# A nanobody against a myxococcal 2Fe-2S ferredoxin-type protein

The target, a 2Fe-2S ferredoxin-type domain-containing protein from Myxococcota: MTRPSAATIQFGRDFGALEVPVGTTLLAAAARAKAPLGNACRGQGVCRACAVRVVRGAELLDAPGELERRMQLDPGWRMACKTRVARGGQLQLWIPHWGGDLPCP

The starting nanobody: QVQLVESGGGLVQPGGSLRLSCVDSRSIASIDFMNWYRQAPGKERELVAALLNGGITNYADSVKGRFTISRDNAKNTVYLQMRDLKPEDTAVYYCNLISIRRSSDDPWGQGTQVTVSS

Modelled complex:
């Protein structure tokens, strides 16, 4: 509507929502929202420190690459440092640090 | 089978201290999120403290500065150090250790009761 495709991302209960353009990594989006998220490997994609639960909107994200697939994450989890918004829409992300109810598997 | 046990609760006077322990059959080095929740009678379970594997912590506003979550890999234990306890801290405290690797089942333990009263 007002720009190239963008997604609105809700970060659990406590950190609110932020609009980001398509192409933004979930790690960069969390940083812009000041939602704490690990990045022990500094975004290199070789650790699970940046993992987030995708509560809603998984279809708006790019597909996991080879490195992410080798991490063998439970369904619904994505590595934020290697996951980009691919289409606009509404996303809801969660980790315990962001507050809110534990999502059902 | 994953087994998780909380301990260290008890009855304490206001202003007192307790340290809760959490032991899980899995190695805590393989755990991605380590959390403490509490539930008082008639209330919803609430997050008290969270520790990300990487050292980042988050605390409920009501316990900031009084509670500290930590881990000891050598003892395979997650702790909640509680200081300056208040009657509103009375609750059952639950440890929650989340693995995000495939096939994980992250069950709740039975919890440990903390009671703060004169």
């Amino acid at each position: 509507m007002t720009r190239p495709s963008a997604a609105t991302i809700q970060f659990g209960r406590d950190f609110g929502a932020l609009e980001v353009p398509v192409g933004t990594t979930l790690l960069a989006a969390a940083a812009r929202a000041k939602a704490p998220l690990g990045n022990a490997c500094r975004g290199q994609g070789v650790c699970r420190a940046c993992a987030v639960r995708v509560v809603r909107g998984a279809e708006l994200l790019d597909a996991p690459g080879e490195l992410e697939r080798r991490m063998q994450l439970d369904p619904g989890w994505r590595m934020a440092c290697k996951t980009r918004v691919a289409r606009g829409g509404q996303l809801q992300l969660w980790i315990p640090h962001w507050g809110g109810d534990l999502p059902c598997p | 089978q994953v087994q998780l046990v909380e301990s260290g609760g008890g009855l304490v006077q206001p202003g007192g201290s307790l340290r809760l322990s959490c032991v899980d059959s899995r190695s805590i080095a393989s755990i991605d999120f380590m959390n403490w929740y509490r539930q008082a009678p008639g209330k919803e379970r609430e997050l008290v403290a969270a520790l990300l594997n990487g050292g980042i912590t988050n605390y409920a506003d009501s316990v900031k500065g009084r509670f500290t979550i930590s881990r000891d890999n050598a003892k395979n234990t997650v702790y909640l150090q509680m200081r300056d306890l208040k009657p509103e801290d009375t609750a059952v405290y639950y440890c929650n250790l989340i693995s995000i690797r495939r096939s994980s089942d992250d069950p709740w333990g039975q919890g440990t009761q903390v009671t703060v009263s004169s």

The site combines hydrophobic target residues, including W77, I95 and P96, with the polar R48, D74 and H97. Initially, the nanobody's CDR1 meets target R48 and the hydrophobic patch, CDR2 lies against target H97, and CDR3 follows the target loop from Q72 to D74. Numbering is sequential along each chain rather than by an antibody scheme, and residues belong to the binder unless marked as the target's.

All structures and effects come from computer prediction, and none has been confirmed by experiment. Each candidate is compared with the template, the best design up to that point.

## N35→E and L52→W

N35 in CDR1 rests on target P96, and L52 in CDR2 on target H97. With both replaced, the candidate ranks lower and is set aside. The model cannot place it reliably. A charge beside proline or a bulky indole beside histidine may be hard to accommodate.

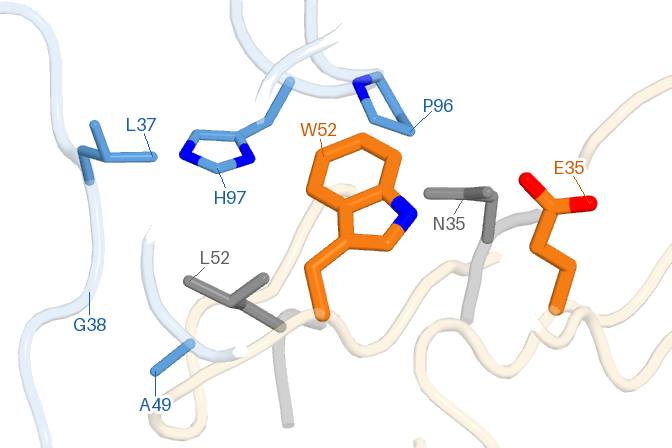
L52→W and N35→E near target P96 and H97, with old side chains gray, new ones orange and target residues blue. Only one of the repeated predictions is pictured each time, with dashes for its possible hydrogen bonds; only those that persist from model to model count as bonds in the text.

## N58→Q and I98→M

N58 in CDR2 lies against target H97 and hydrogen-bonds to its backbone, while I98 in CDR3 grazes target W94, P96 and L102. The predicted effect is about neutral, so the template stays. Q58 keeps the contact but loses the hydrogen bond. The flexible M98 settles against target W77, W94, P96 and L102, perhaps offsetting that loss.

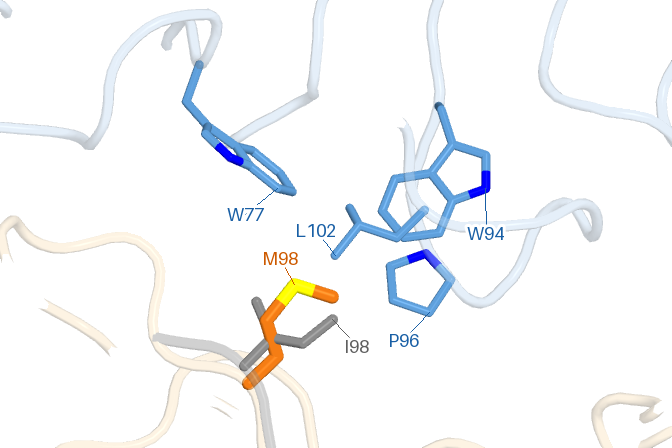
I98→M among target W77, W94, P96 and L102.

## N58→Y and I100→V

N58 again gives way, along with I100 in CDR3, which touches target R48, L73 and W77 and forms a backbone hydrogen bond with target D74. This candidate is a better predicted binder and becomes the template. Y58 spans target F15, P36 and H97, a surface that plausibly suits an aromatic ring. The shorter V100 trades target L73 for A51 and keeps its other contacts. Either edit could account for the improvement.

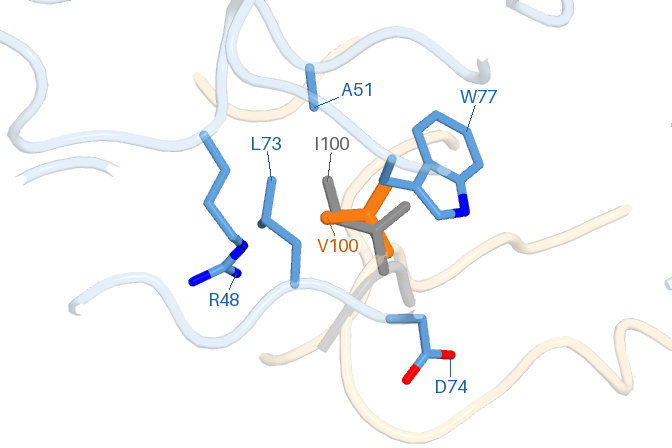
I100→V beside target R48, A51, L73, D74 and W77.

## D32→W and Y58→H

D32 in CDR1 forms a salt bridge with target R48, and Y58 covers target F15, P36 and H97. The pair brings a large predicted loss and is discarded. No dependable complex emerges. Tryptophan cannot balance the arginine's charge, and histidine offers less nonpolar surface than tyrosine, so both are suspects.

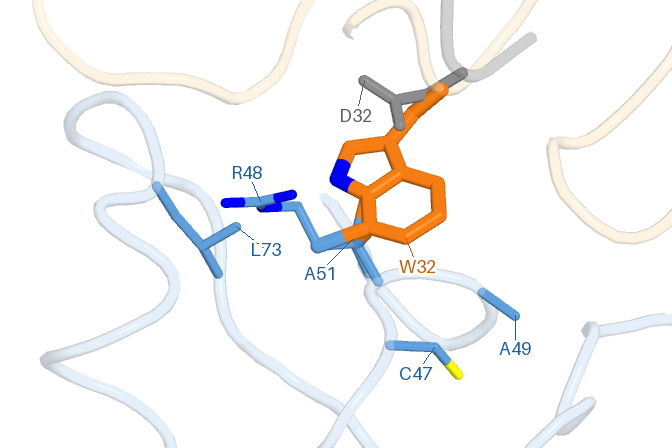
D32→W near target R48, A49 and A51.

## V100→I and R101→P

V100 sits against target R48, A51 and W77. R101 touches target Q72, L73 and, despite their like charges, R48. By the model, this candidate is far less likely to bind, and the template stands. Its position on the target is uncertain. Since isoleucine fits in the starting design, suspicion leans toward proline, which removes a long side chain and constrains the backbone beside the hydrogen bond to target D74.

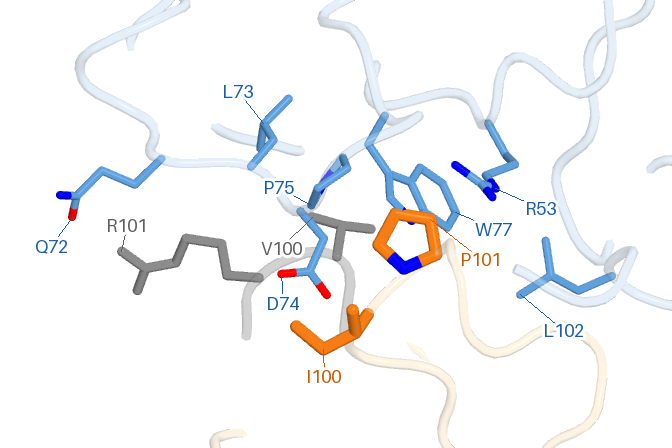
R101→P and V100→I, overlaid on the template's pose, near target Q72, L73, D74 and W77.

## F33→L and Y58→H

F33 in CDR1 nestles against target W77, I95 and P96, while Y58 lies across target F15, P36 and H97. The candidate ranks far lower and is dropped. The model finds no convincing arrangement. Leucine may underfill the hydrophobic patch, but H58 is now common to two large losses and could be responsible instead.

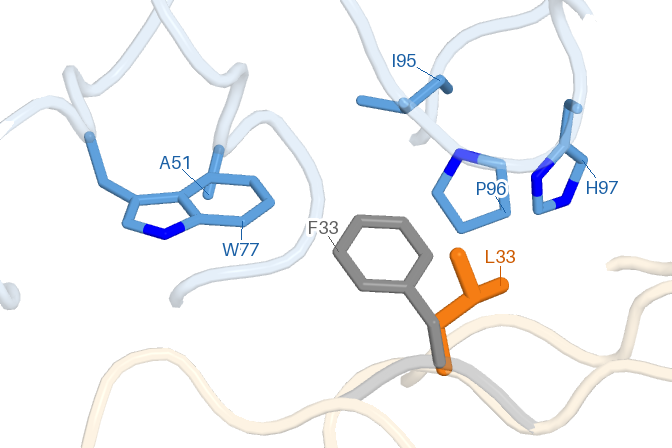
F33→L, overlaid on the template's pose, beside target W77, I95 and P96.

## S30→N and R102→Y

S30 in CDR1 only brushes target R48, and R102 in CDR3 hydrogen-bonds through its backbone to target D74. The predicted effect is positive, and both edits are carried forward. N30 remains peripheral, and Y102 makes only light contact with target D74. These contacts do not explain the gain.

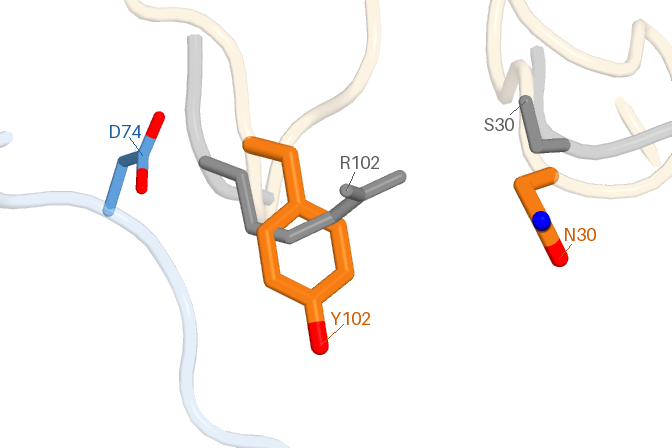
R102→Y and S30→N, with target D74.

## I56→L and I98→T

I56 in CDR2 skims target G38, and I98 now leans on target W77 and W94. The result is a poorer predicted binder, which is not kept. L56 reaches target P36, L37 and H97, with a backbone hydrogen bond to the last, and F33 and A50 also meet target H97. T98, however, scarcely reaches target W77. Losing nonpolar contact with the tryptophans may outweigh those additions.

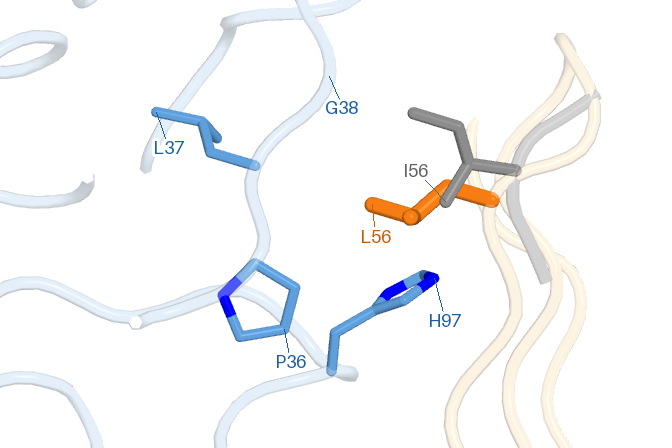
I56→L near target P36, L37, G38 and H97.

## A50→V and G54→A

Both positions are in CDR2, where A50 now lacks a consistent partner and G54 grazes target A40. The candidate is more likely to bind, by the model, and takes over as template. V50 reaches target H97, plausibly filling space that alanine leaves open, while A54 stays clear. Elsewhere, Y58 gains contact with target P36, and S103 adds a hydrogen bond to target D74.

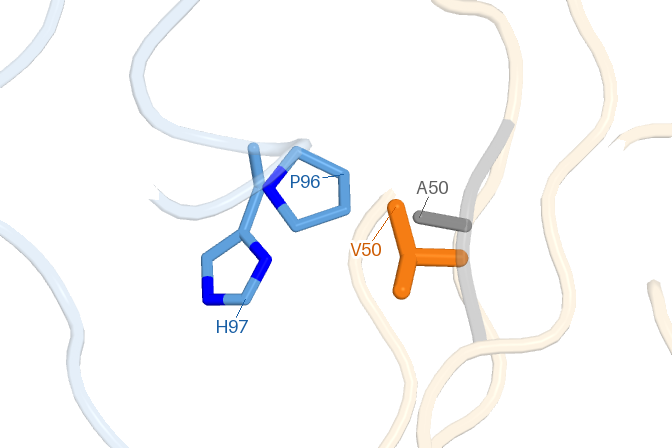
A50→V beside target P96 and H97.

## V50→H and V100→D

V50 touches target H97, and V100 occupies the space among target R48, A51 and W77. The predicted effect is strongly negative, so both valines remain. No trustworthy pose is found. Aspartate might pair with the arginine, but would also bring charge against nonpolar groups and near target D74. Histidine may crowd position 50.

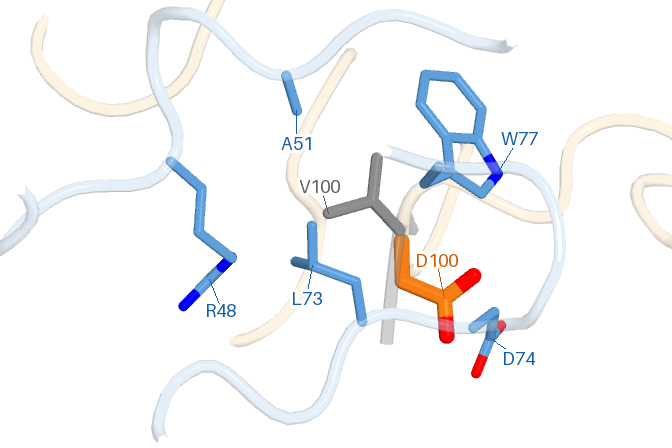
V100→D, overlaid on the template's pose, among target R48, A51, D74 and W77.

## D32→W and S99→R

D32 holds its salt bridge to target R48, while S99 in CDR3 barely reaches target D74. This candidate is a much poorer predicted binder and goes no further. W32 lies against target R48 and hydrogen-bonds to its backbone, but R99 finds no lasting partner. V100 and R101 lose target R48, and R101 also loses target L73. The indole may both sacrifice the ion pair and displace CDR3.

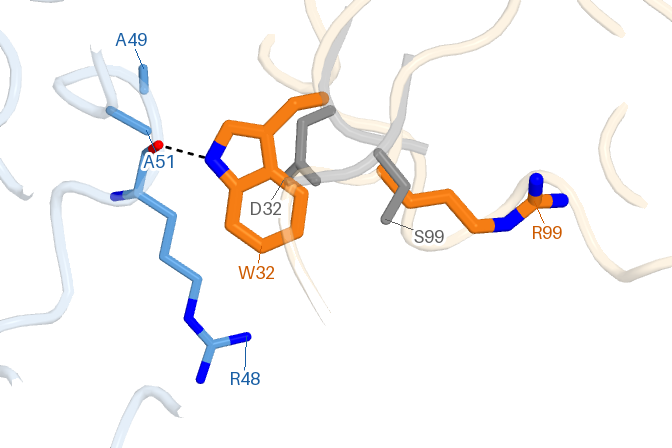
D32→W and S99→R, with target R48, A49 and A51.

## D32→G and S103→G

D32 pairs with target R48, and S103 in CDR3 bonds to target D74 through both backbone and side chain. A large predicted loss follows, leaving the template unchanged. The model cannot settle on a complex. The glycines remove both polar side chains and may also loosen the loops.

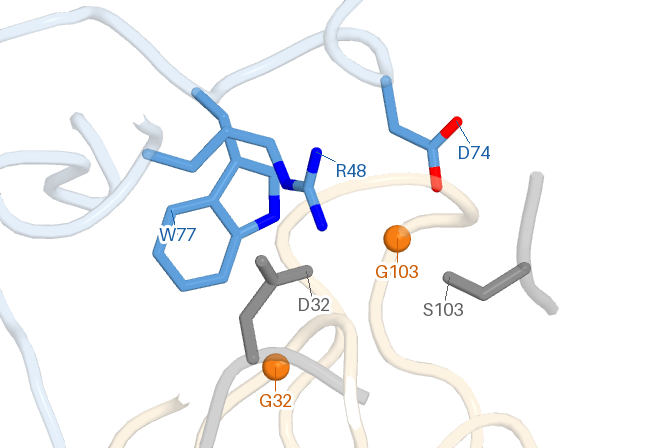
S103→G and D32→G, overlaid on the template's pose, near target R48, D74 and W77.

## Y58→N and Y102→R

Y58 rests on target P36 and H97, and Y102 lightly touches target D74. Restoring the starting residues makes the candidate rank lower, so the tyrosines stay. N58 keeps only target H97, and framework L47 gains target P96. R102 hydrogen-bonds to the backbone of target Q72 and L73, but S103 loses its bonds to target D74, and R101 loses target L73. The new contacts apparently fail to compensate.

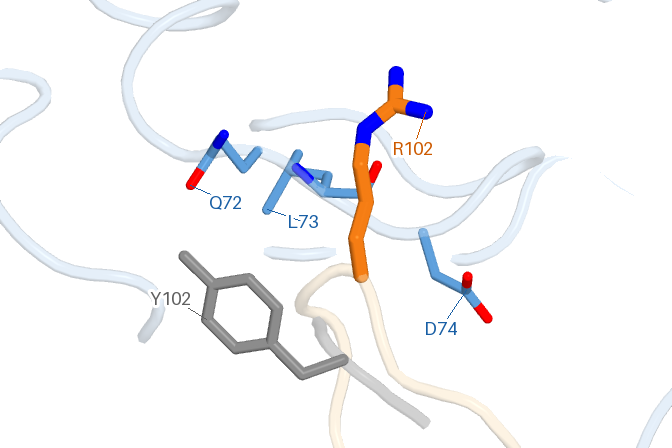
Y102→R along target Q72, L73 and D74.

## S99→I and S103→Q

S99 is at the fringe of target D74, while S103 hydrogen-bonds directly to it. By the model, the candidate is less likely to bind, and it is not adopted. I99 makes no stable contact, Q103 keeps only the backbone bond, and R101 slips off target L73. Glutamine may be too long to reproduce serine's geometry.

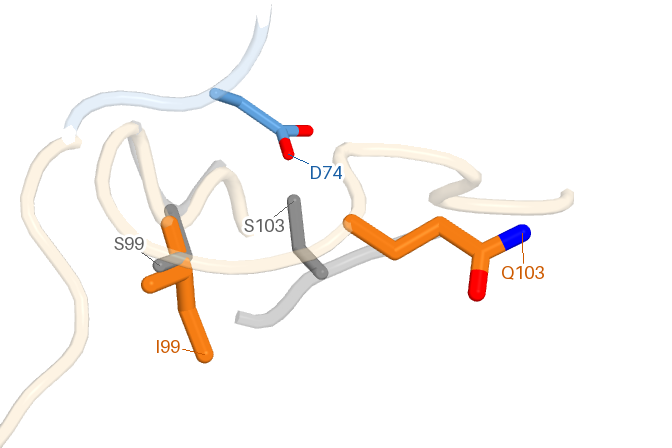
S103→Q and S99→I, with target D74.

## I56→G and D105→S

Neither I56 in CDR2 nor D105 in CDR3 consistently touches the target in this template. The pair yields a predicted gain and is carried forward. G56 and S105 make no steady contacts either, so any reason is speculative, perhaps a change in loop shape or net charge.

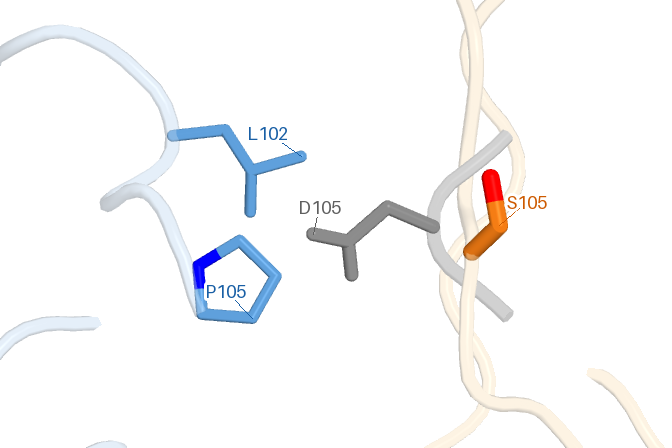
The binder's D105→S, with target L102 and P105.

## D32→P and Y58→F

D32 supplies the salt bridge to target R48, and Y58 bridges target P36 and H97. The candidate ranks much lower, and the template holds. P32 hardly touches target R48, and F58 retains only target H97, although I98 gains target P96. The missing ion pair is a likely cause, but the missing hydroxyl may matter too.

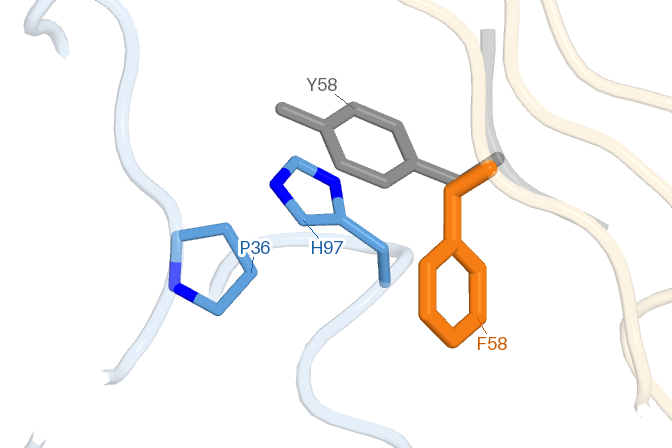
Y58→F beside target P36 and H97.

## Y58→N and V100→I

Y58 contacts target P36 and H97, and V100 contacts target R48, A51 and W77. Reverting both produces a predicted loss, so neither edit is kept. N58 gives up target P36, and I100 exchanges target A51 for L73. F33 also loses target H97, and I98 loses target W77, suggesting that tyrosine and valine together help their neighbors seat.

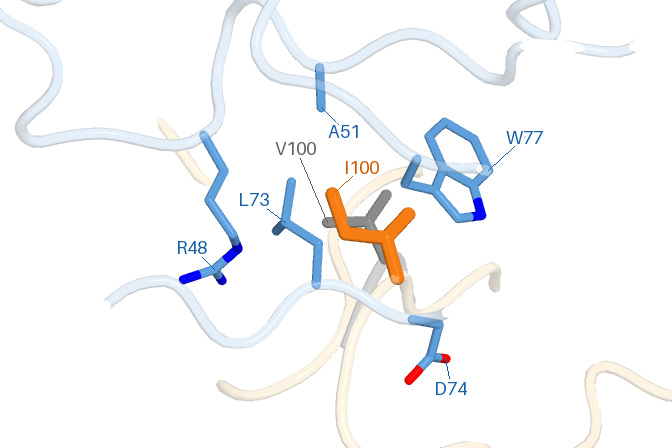
V100→I among target R48, A51, L73, D74 and W77.

## The resulting design

The best design overall carries S30→N, A50→V, G54→A, I56→G, N58→Y, I100→V, R102→Y and D105→S. It ranks far higher than the start, with a moderately confident predicted interface.

Its sequence is: QVQLVESGGGLVQPGGSLRLSCVDSRSIANIDFMNWYRQAPGKERELVAVLLNAGGTYYADSVKGRFTISRDNAKNTVYLQMRDLKPEDTAVYYCNLISVRYSSSDPWGQGTQVTVSS

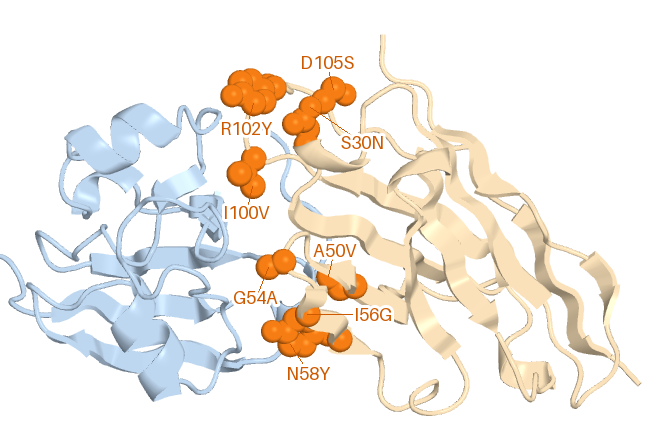
The final complex, with target pale blue, binder pale orange and side chains that differ from the start as orange spheres.

## What the target asks of a binder

Because the edits come in pairs, individual preferences remain inferences. The predictions favor an acid at position 32 opposite target R48: every candidate that replaces D32 ranks far lower. They also favor nonpolar coverage of the target's tryptophans and prolines. F33 meets target W77, I95, P96 and H97, I98 meets target W77, W94 and L102, and the compact V100 fits among target R48, A51 and W77. N35 supplies an uncharged neighbor for target P96.

Around target H97, the model prefers valine at 50, alongside framework L47, and tyrosine at 58, which extends to target P36. Along the target loop, R101 reaches from M71 to L73, while positions 100, 102 and 103 make backbone hydrogen bonds to target D74, with serine favored at 103.

The predictions argue against charge at 35 or 100, bulky rings at 50 or 52, smaller side chains at 33, 58 or 98, and proline at 101. Extra contacts are not enough for a predicted gain when established ones are lost.